Nanobody substitutions against archaeal prefoldin subunit beta

The binder covers a mostly helical surface formed by the two ends of the target chain, archaeal prefoldin subunit beta, where hydrophobic side chains lie among glutamines and charged residues. Nothing here has been made or assayed, so all structures and binding effects are predictions.

Target sequence: MQKIPPNIQHEIQQFQQMEQQYQMVAAQKQKLSIELNETTLALQELEKEADIVYKSIGSILVKTDKEELKKELGEKKENLDVRLKTLERQEQRLLEKLKNMRAKIEQMLGSAGVQAG

Starting nanobody: EVQLVESGGGLVQAGGSLRLSCAASGRTSDILIMGWFRQAPGKERTFVARILWLIGKTYYADSVKGRFTISRDNAKNTVYLQMNSLKPEDTAIYYCAALGPIPGALVKQYWGQGTQVTVSS

The two are predicted to dock like this:
């Protein structure tokens, strides 16, 4: 382990905290992507089903109207689409910040000669 | 972890040239700096050159300025050392080095196994 100046160590700590934020956004984006796929598949199946269908509420199935469920799932799909676009923008902002922080850390380490023999 | 493999060493006459290569593998996305050190017989390992990975800025030891050039190929995760106008005092084992962050706001320096460069008169 190489001891580095406190100001450089602080910048690395900030960078690693931002990496954690990026990982949280990426995980949320993945979760919503799975939910969007499931909602899309459910809408596809609804086009083929009879008038009586069931939806899951917790651990129980509730009988519901096909057209009412189709509207509900359609609205859910639109909501997921908007939220995913918001997360994608947030993800891109974090990636840009991480790139800039990395460049700053490289310059600080290079100027300080941390990799000197 | 990061693994570094040097190549390109050998025997060359004074005034000649050699090009060293160092390929990085493993967790290479975290590499911040790559560079070269050398160790002559009976002496301590000394700095030769380094390159900032993203920025591309280079630094050289005074003893090699104007004769050695460090460069990188980001797509291949490889750093090069072009050594021109070689002198007998350049004879050493040349080590590739990489520096990257690890958890806890720390940094770790990785080393290759070294490649021998021998410059004869």
């Amino acid at each position: 382990m190489q001891k580095i100046p406190p100001n450089i160590q602080h910048e690395i700590q900030q960078f690693q905290q931002m990496e954690q934020q990026y990982q949280m956004v990426a995980a949320q984006k993945q979760k919503l992507s799975i939910e969007l796929n499931e909602t899309t598949l459910a809408l596809q199946e609804l086009e083929k089903e009879a008038d009586i269908v069931y939806k899951s509420i917790g651990s129980i199935l509730v009988k519901t109207d096909k057209e009412e469920l189709k509207k509900e799932l359609g609205e859910k799909k639109e909501n997921l689409d908007v939220r995913l676009k918001t997360l994608e923008r947030q993800e891109q902002r974090l990636l840009e910040k991480l790139k800039n922080m990395r460049a700053k850390i490289e310059q600080m380490l290079g100027s300080a000669g941390v990799q000197a023999g | 972890e990061v693994q570094l493999v040097e190549s390109g060493g050998g025997l060359v006459q004074a005034g000649g040239s050699l090009r060293l290569s160092c390929a990085a593998s493993g967790r290479t996305s975290d590499i911040l700096i790559m560079g070269w050190f050398r160790q002559a017989p009976g002496k301590e390992r000394t700095f030769v050159a380094r390159i900032l990975w993203l920025i591309g800025k280079t630094y050289y030891a005074d003893s090699v300025k104007g004769r050695f050039t460090i460069s990188r190929d980001n797509a291949k995760n490889t750093v090069y050392l072009q050594m021109n106008s070689l002198k007998p005092e350049d004879t050493a084992i040349y080590y590739c080095a990489a520096l990257g962050p690890i958890p806890g706001a720390l940094v770790k320096q990785y080393w290759g196994q070294g490649t021998q460069v021998t410059v004869s008169s």

Numbering is sequential along each chain and follows no antibody scheme. Substitutions always refer to the binder. Each variant is built on and compared with the current lead, initially the starting nanobody.

The first variant combines D30G, G35P, I55L and K57G. Binder Asp30 sits near the like-charged target Glu19, Gly35 has no steady contact, Ile55 lies against target Ala103 and Gln107, and Lys57 grazes that glutamine. The set tends to worsen predicted binding. No reliable pose emerges, and no single substitution can be blamed.

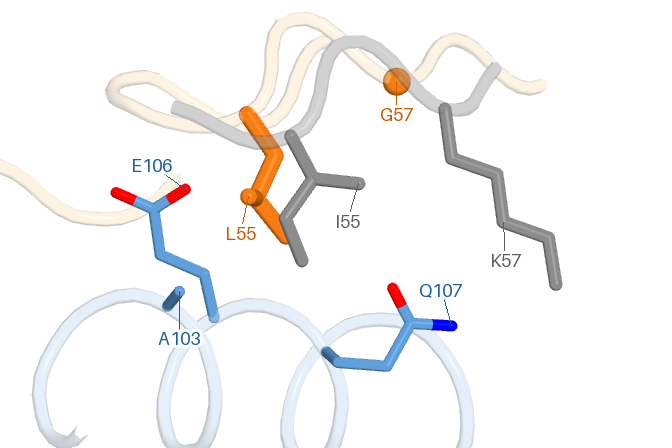
I55L and K57G near target Ala103, Glu106 and Gln107, with old side chains gray, new ones orange and target residues blue. Each close-up shows one of several predicted models, with close polar atoms joined by dashes; the text follows the consensus of the predictions, so the two can differ.

I33N, I102M, A105D and V107Y affect CDR1 and CDR3. Binder Ile33 touches target Leu109, Ile102 and Ala105 make backbone hydrogen bonds to target Gln16, and Val107 rests on target Gln2 and Ile4. When these are applied, modelled contact should weaken sharply. The pose is uncertain; placing aspartate where alanine met target Ile12 may contribute.

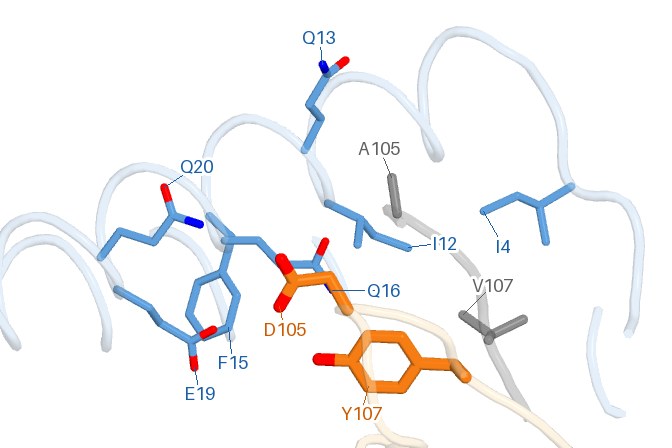
V107Y and A105D overlaid on the lead's pose, near target Ile4, Ile12, Gln13 and Gln16.

L32V shortens a CDR1 side chain lying against target Arg102 and Glu106. As a result, predicted affinity decreases greatly. The model cannot place the binder reliably. This design may need leucine's reach, though no contacts are available to confirm that.

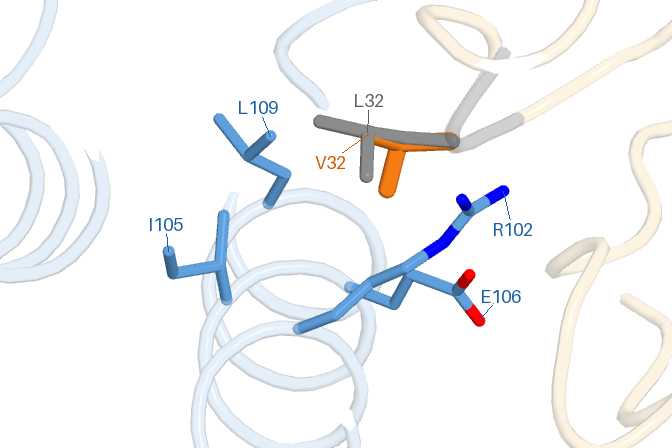
L32V overlaid on the lead's pose, near target Arg102, Glu106 and Leu109.

Note on L54H, at a CDR2 leucine that touches target Arg102 and Ala103 and bonds through its backbone to Glu106: predicted binding goes up. Histidine keeps that bond and adds another to target Glu106, although binder Ile31 and Trp53 lose backbone bonds. A polar ring probably suits this charged patch better than leucine. The variant becomes the current lead.

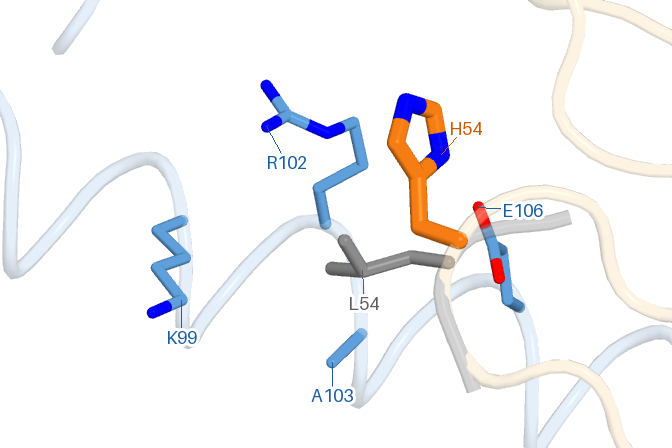
L54H beside target Arg102, Ala103 and Glu106.

Consider R50Y, I102F and V107G. Binder Arg50 bonds to the backbone of target Gly110, Ile102 touches target Met1, and Val107 contacts target Gln2 and Ile4. Together they tend to worsen predicted binding considerably. No dependable pose results. Losing valine's packing is one possible cause, and crowding by the new rings is another.

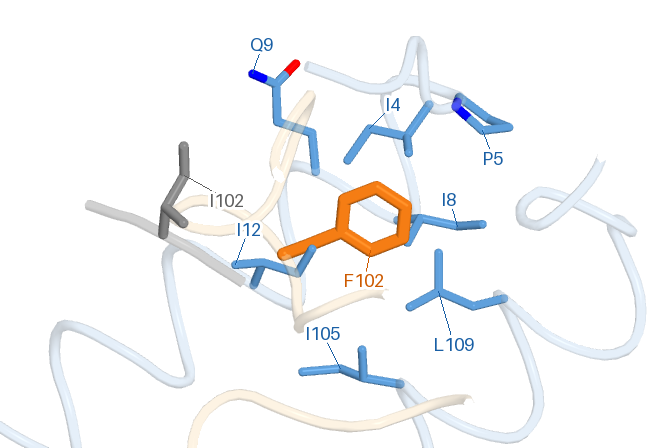
I102F overlaid on the lead's pose, near target Ile4, Ile8, Ile12 and Leu109.

A105G removes a CDR3 methyl group that rests on target Ile12 and Gln13. When it is applied, modelled binding should persist about unchanged. That packing disappears, but neighboring binder Gly104 gains backbone bonds to target Gln9 and Gln13, which may compensate. The substitution is not kept.

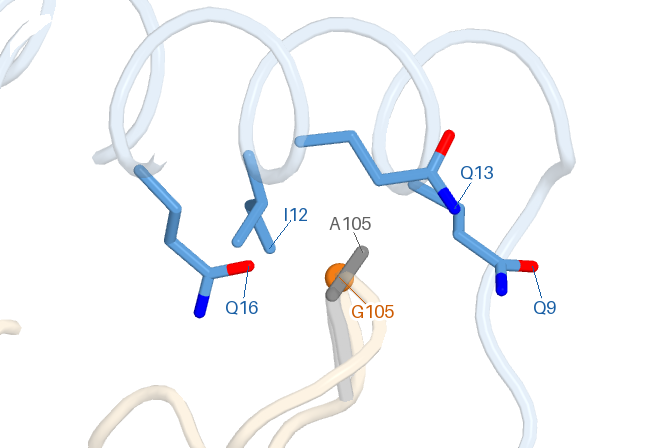
A105G beside target Gln9, Ile12, Gln13 and Gln16.

H54L, I55V and Q109L alter binder His54, bonded to target Glu106; Ile55, against target Ala103 and Gln107; and Gln109, against target Gln2 and Gln115. As a result, predicted affinity roughly holds. Valine keeps isoleucine's contacts, and binder Leu109 meets target Ala116. Histidine's extra bond is lost, perhaps offset by restored backbone bonds from binder Ser29, Ile31 and Trp53. The current lead stays.

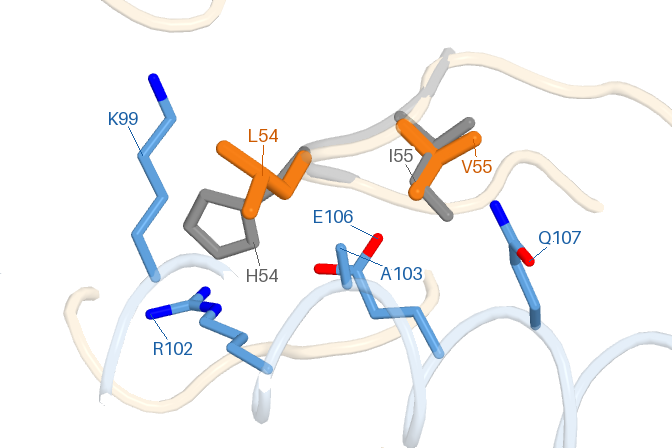
H54L and I55V beside target Arg102, Ala103, Glu106 and Gln107.

Note on L32K, L99I and P103S, where binder Leu32 touches target Arg102 and Glu106, Leu99 touches target Leu109, Val114 and Gln115, and Pro103 brushes target Gln16: predicted binding goes far down. The binder has no trustworthy placement. Lysine near target Arg102 may be unfavorable, but its effect is not isolated.

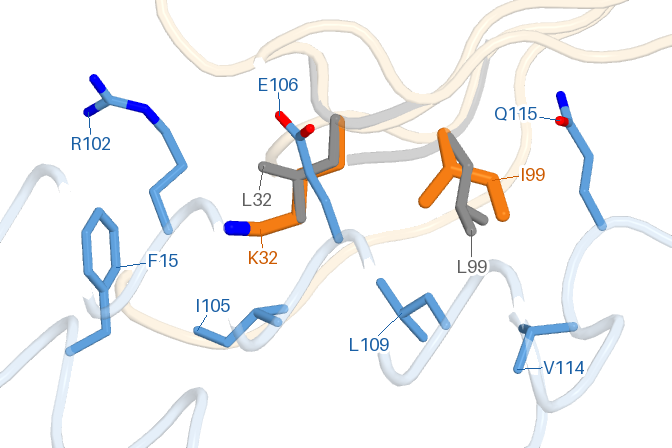
L99I and L32K overlaid on the lead's pose, near target Arg102, Glu106, Leu109 and Val114.

Consider P101M, G104Q and A105G in CDR3. Binder Pro101 and Gly104 only skim the target's N-terminal helix, while Ala105 rests on its Ile12 and Gln13. The combination tends to improve predicted binding. Met101 reaches target Ile12 and Phe15, and the Gln104 backbone bonds to target Gln9 and Gln13. Since A105G alone gave similar bonds without a gain, methionine's hydrophobic packing is a plausible, unproven explanation. All three are carried forward.

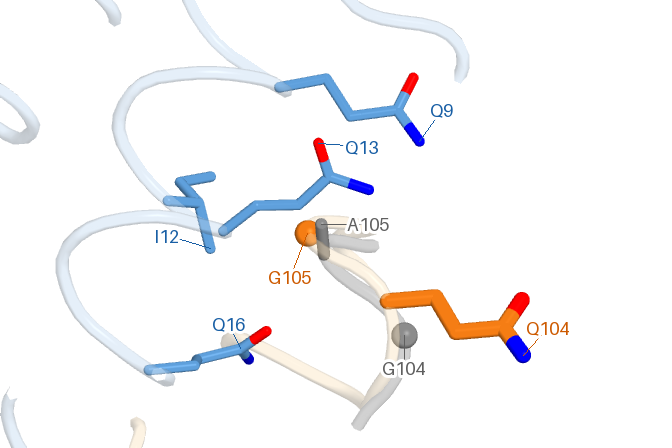
A105G and G104Q beside target Gln9, Ile12, Gln13 and Gln16.

L32V, Y59R, L99W and Q109R come together. Binder Leu32 now touches target Glu106 and Leu109, Tyr59 covers target Gly110, Leu99 meets target Gln2, Leu109 and Val114, and Gln109 touches target Gln115. When they are applied, modelled contact should strengthen. Trp99 bonds to target Gln2 and lies against Gln115, and Arg109 bonds to the backbone of target Gly117, possibly securing both chain ends. Arg59 makes little contact. Val32 keeps leucine's partners, so its earlier cost apparently depends on context. This becomes the current lead.

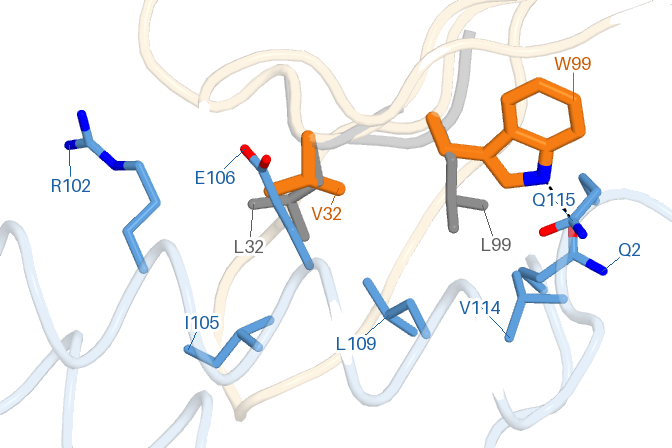
L99W and L32V near target Gln2, Glu106, Leu109 and Gln115.

V107Y enlarges a CDR3 valine that rests on target Gln2 and Ile4 and pairs with the Gln2 backbone. As a result, predicted affinity decreases steeply. Tyrosine additionally reaches target Leu109 and Val114, but the backbone pairing disappears, as do binder Trp99's contacts with target Gln2. The ring probably buys its extra packing by displacing more useful interactions.

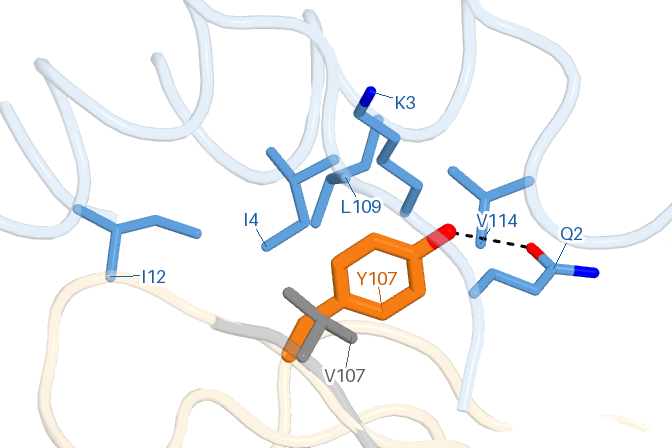
V107Y among target Gln2, Ile4, Leu109 and Val114.

Note on I33Y, R50G, H54D and M101I, where binder Ile33 grazes target Leu109, Arg50 touches target Gln115, His54 bonds to target Glu106, and Met101 lies on target Ile12, Phe15 and Ile105: predicted binding goes down heavily. No convincing pose forms. Repulsion between the new aspartate and target Glu106 is one of several possible causes.

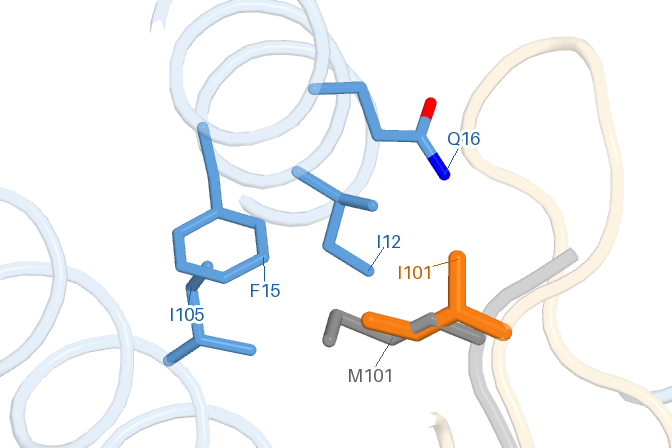
M101I overlaid on the lead's pose, near target Ile12, Phe15 and Ile105.

Consider G105Q, at a glycine whose backbone bonds to target Gln16. It tends to worsen predicted binding. Glutamine keeps that bond and touches target Gln9, Ile12 and Gln13, but binder Gln104 loses both backbone bonds. A longer side chain probably keeps the loop from settling against the helix.

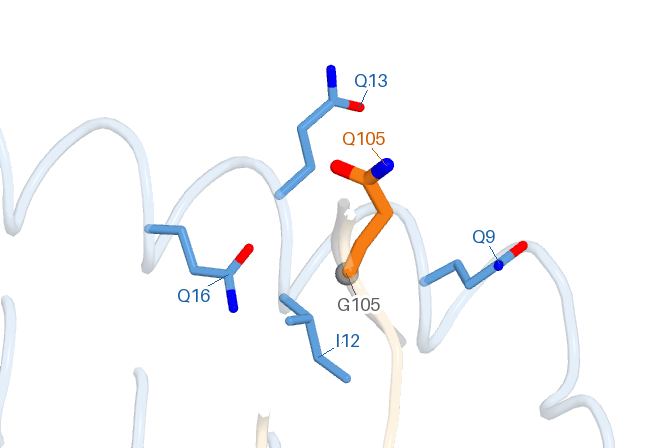
G105Q beside target Gln9, Ile12, Gln13 and Gln16.

R59Y, W99L and R109Q restore starting residues, alongside G105P. Binder Arg59 skims target Gln115, while Trp99, Gly105 and Arg109 bond to target Gln2, Gln16 and Gly117, respectively. When these are applied, modelled contact should weaken greatly. The pose shifts and all three bonds vanish, despite new ones to target Ser111 and Ala116. Proline lacks a backbone NH and restricts the loop, which may matter, but the reversions could also contribute.

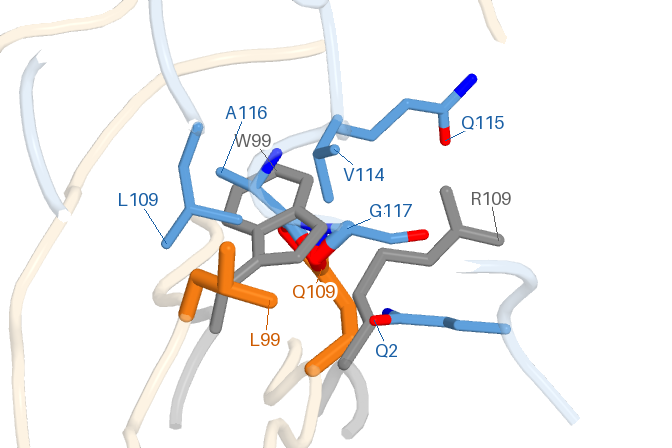
W99L and R109Q near target Gln2, Gln115, Ala116 and Gly117.

Q104H replaces a CDR3 glutamine whose backbone bonds to target Gln9 and Gln13. As a result, predicted affinity approximately holds. Histidine bonds to target Gln9 and Gln16, again through its backbone, suggesting that the side chain matters little. The current lead keeps glutamine.

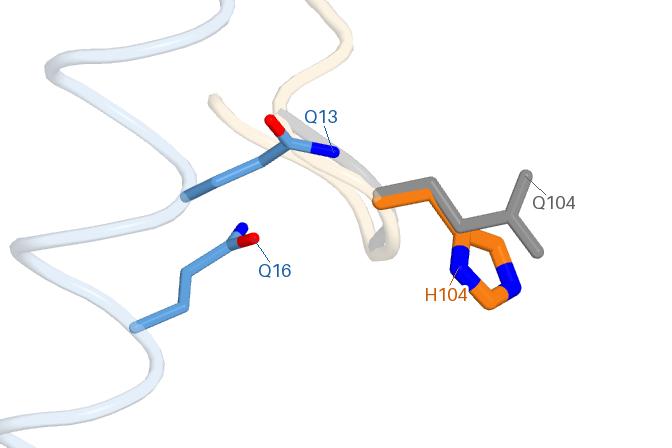
Q104H beside target Gln13 and Gln16.

Note on H54G, Q104S, G105W and V107G, where binder His54 bonds to target Glu106, Gln104 and Gly105 bond to the target's N-terminal helix, and Val107 rests on target Gln2 and Ile4: predicted binding goes down markedly. The pose is unresolved. Removing two contacting side chains while adding bulk against the helix probably disturbs several anchors at once.

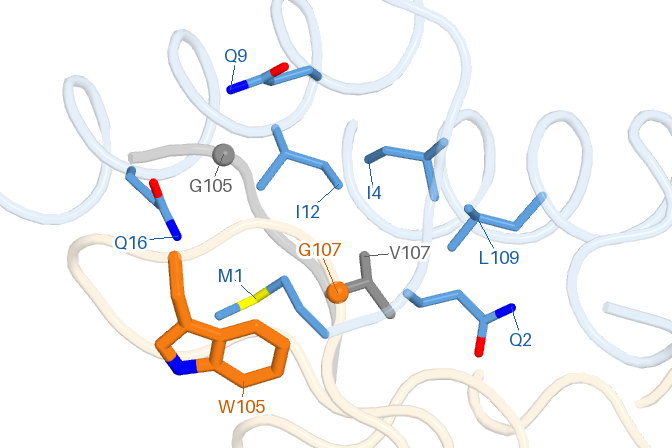
G105W and V107G overlaid on the lead's pose, near target Gln2, Ile4, Ile12 and Gln16.

The best design overall carries L32V, L54H, Y59R, L99W, P101M, G104Q, A105G and Q109R. It is predicted to bind far better than the starting nanobody, with a confidently modelled interface.

Final nanobody: EVQLVESGGGLVQAGGSLRLSCAASGRTSDIVIMGWFRQAPGKERTFVARILWHIGKTRYADSVKGRFTISRDNAKNTVYLQMNSLKPEDTAIYYCAAWGMIPQGLVKRYWGQGTQVTVSS

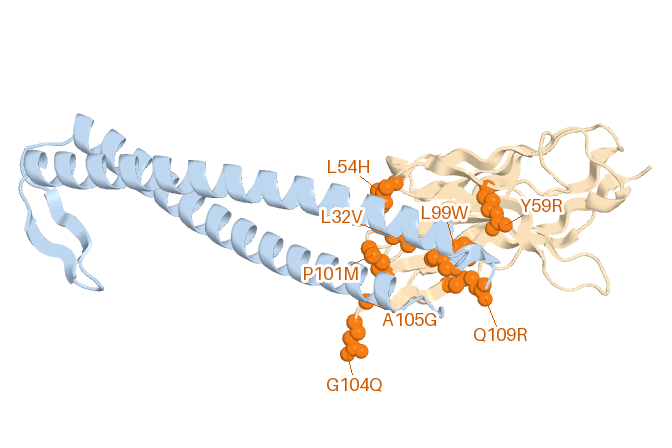
The final complex, with the target pale blue, the binder pale orange and side chains that differ from the start as orange spheres.

On the target's C-terminal helix, the predictions favor CDR2 backbone bonds to Glu106, supported by histidine at binder position 54 and aliphatic side chains at binder positions 32, 52 and 55. On its N-terminal helix, they favor glycine or alanine at binder position 105, letting the CDR3 backbone approach target Gln9, Gln13 and Gln16. Binder position 104 accepts glutamine or histidine, and position 107 suits a compact valine against target Gln2 and Ile4. Binder Met101 on the target's hydrophobic patch, with Trp99 and Arg109 bonding to its chain ends, is favored too, though only on evidence from combined substitutions.

The clearest things to avoid are tyrosine at binder position 107 and a long side chain at 105, since both add contacts yet lose hydrogen bonds and predicted affinity. Shortening binder Leu32 is risky, and is tolerated here only alongside other changes.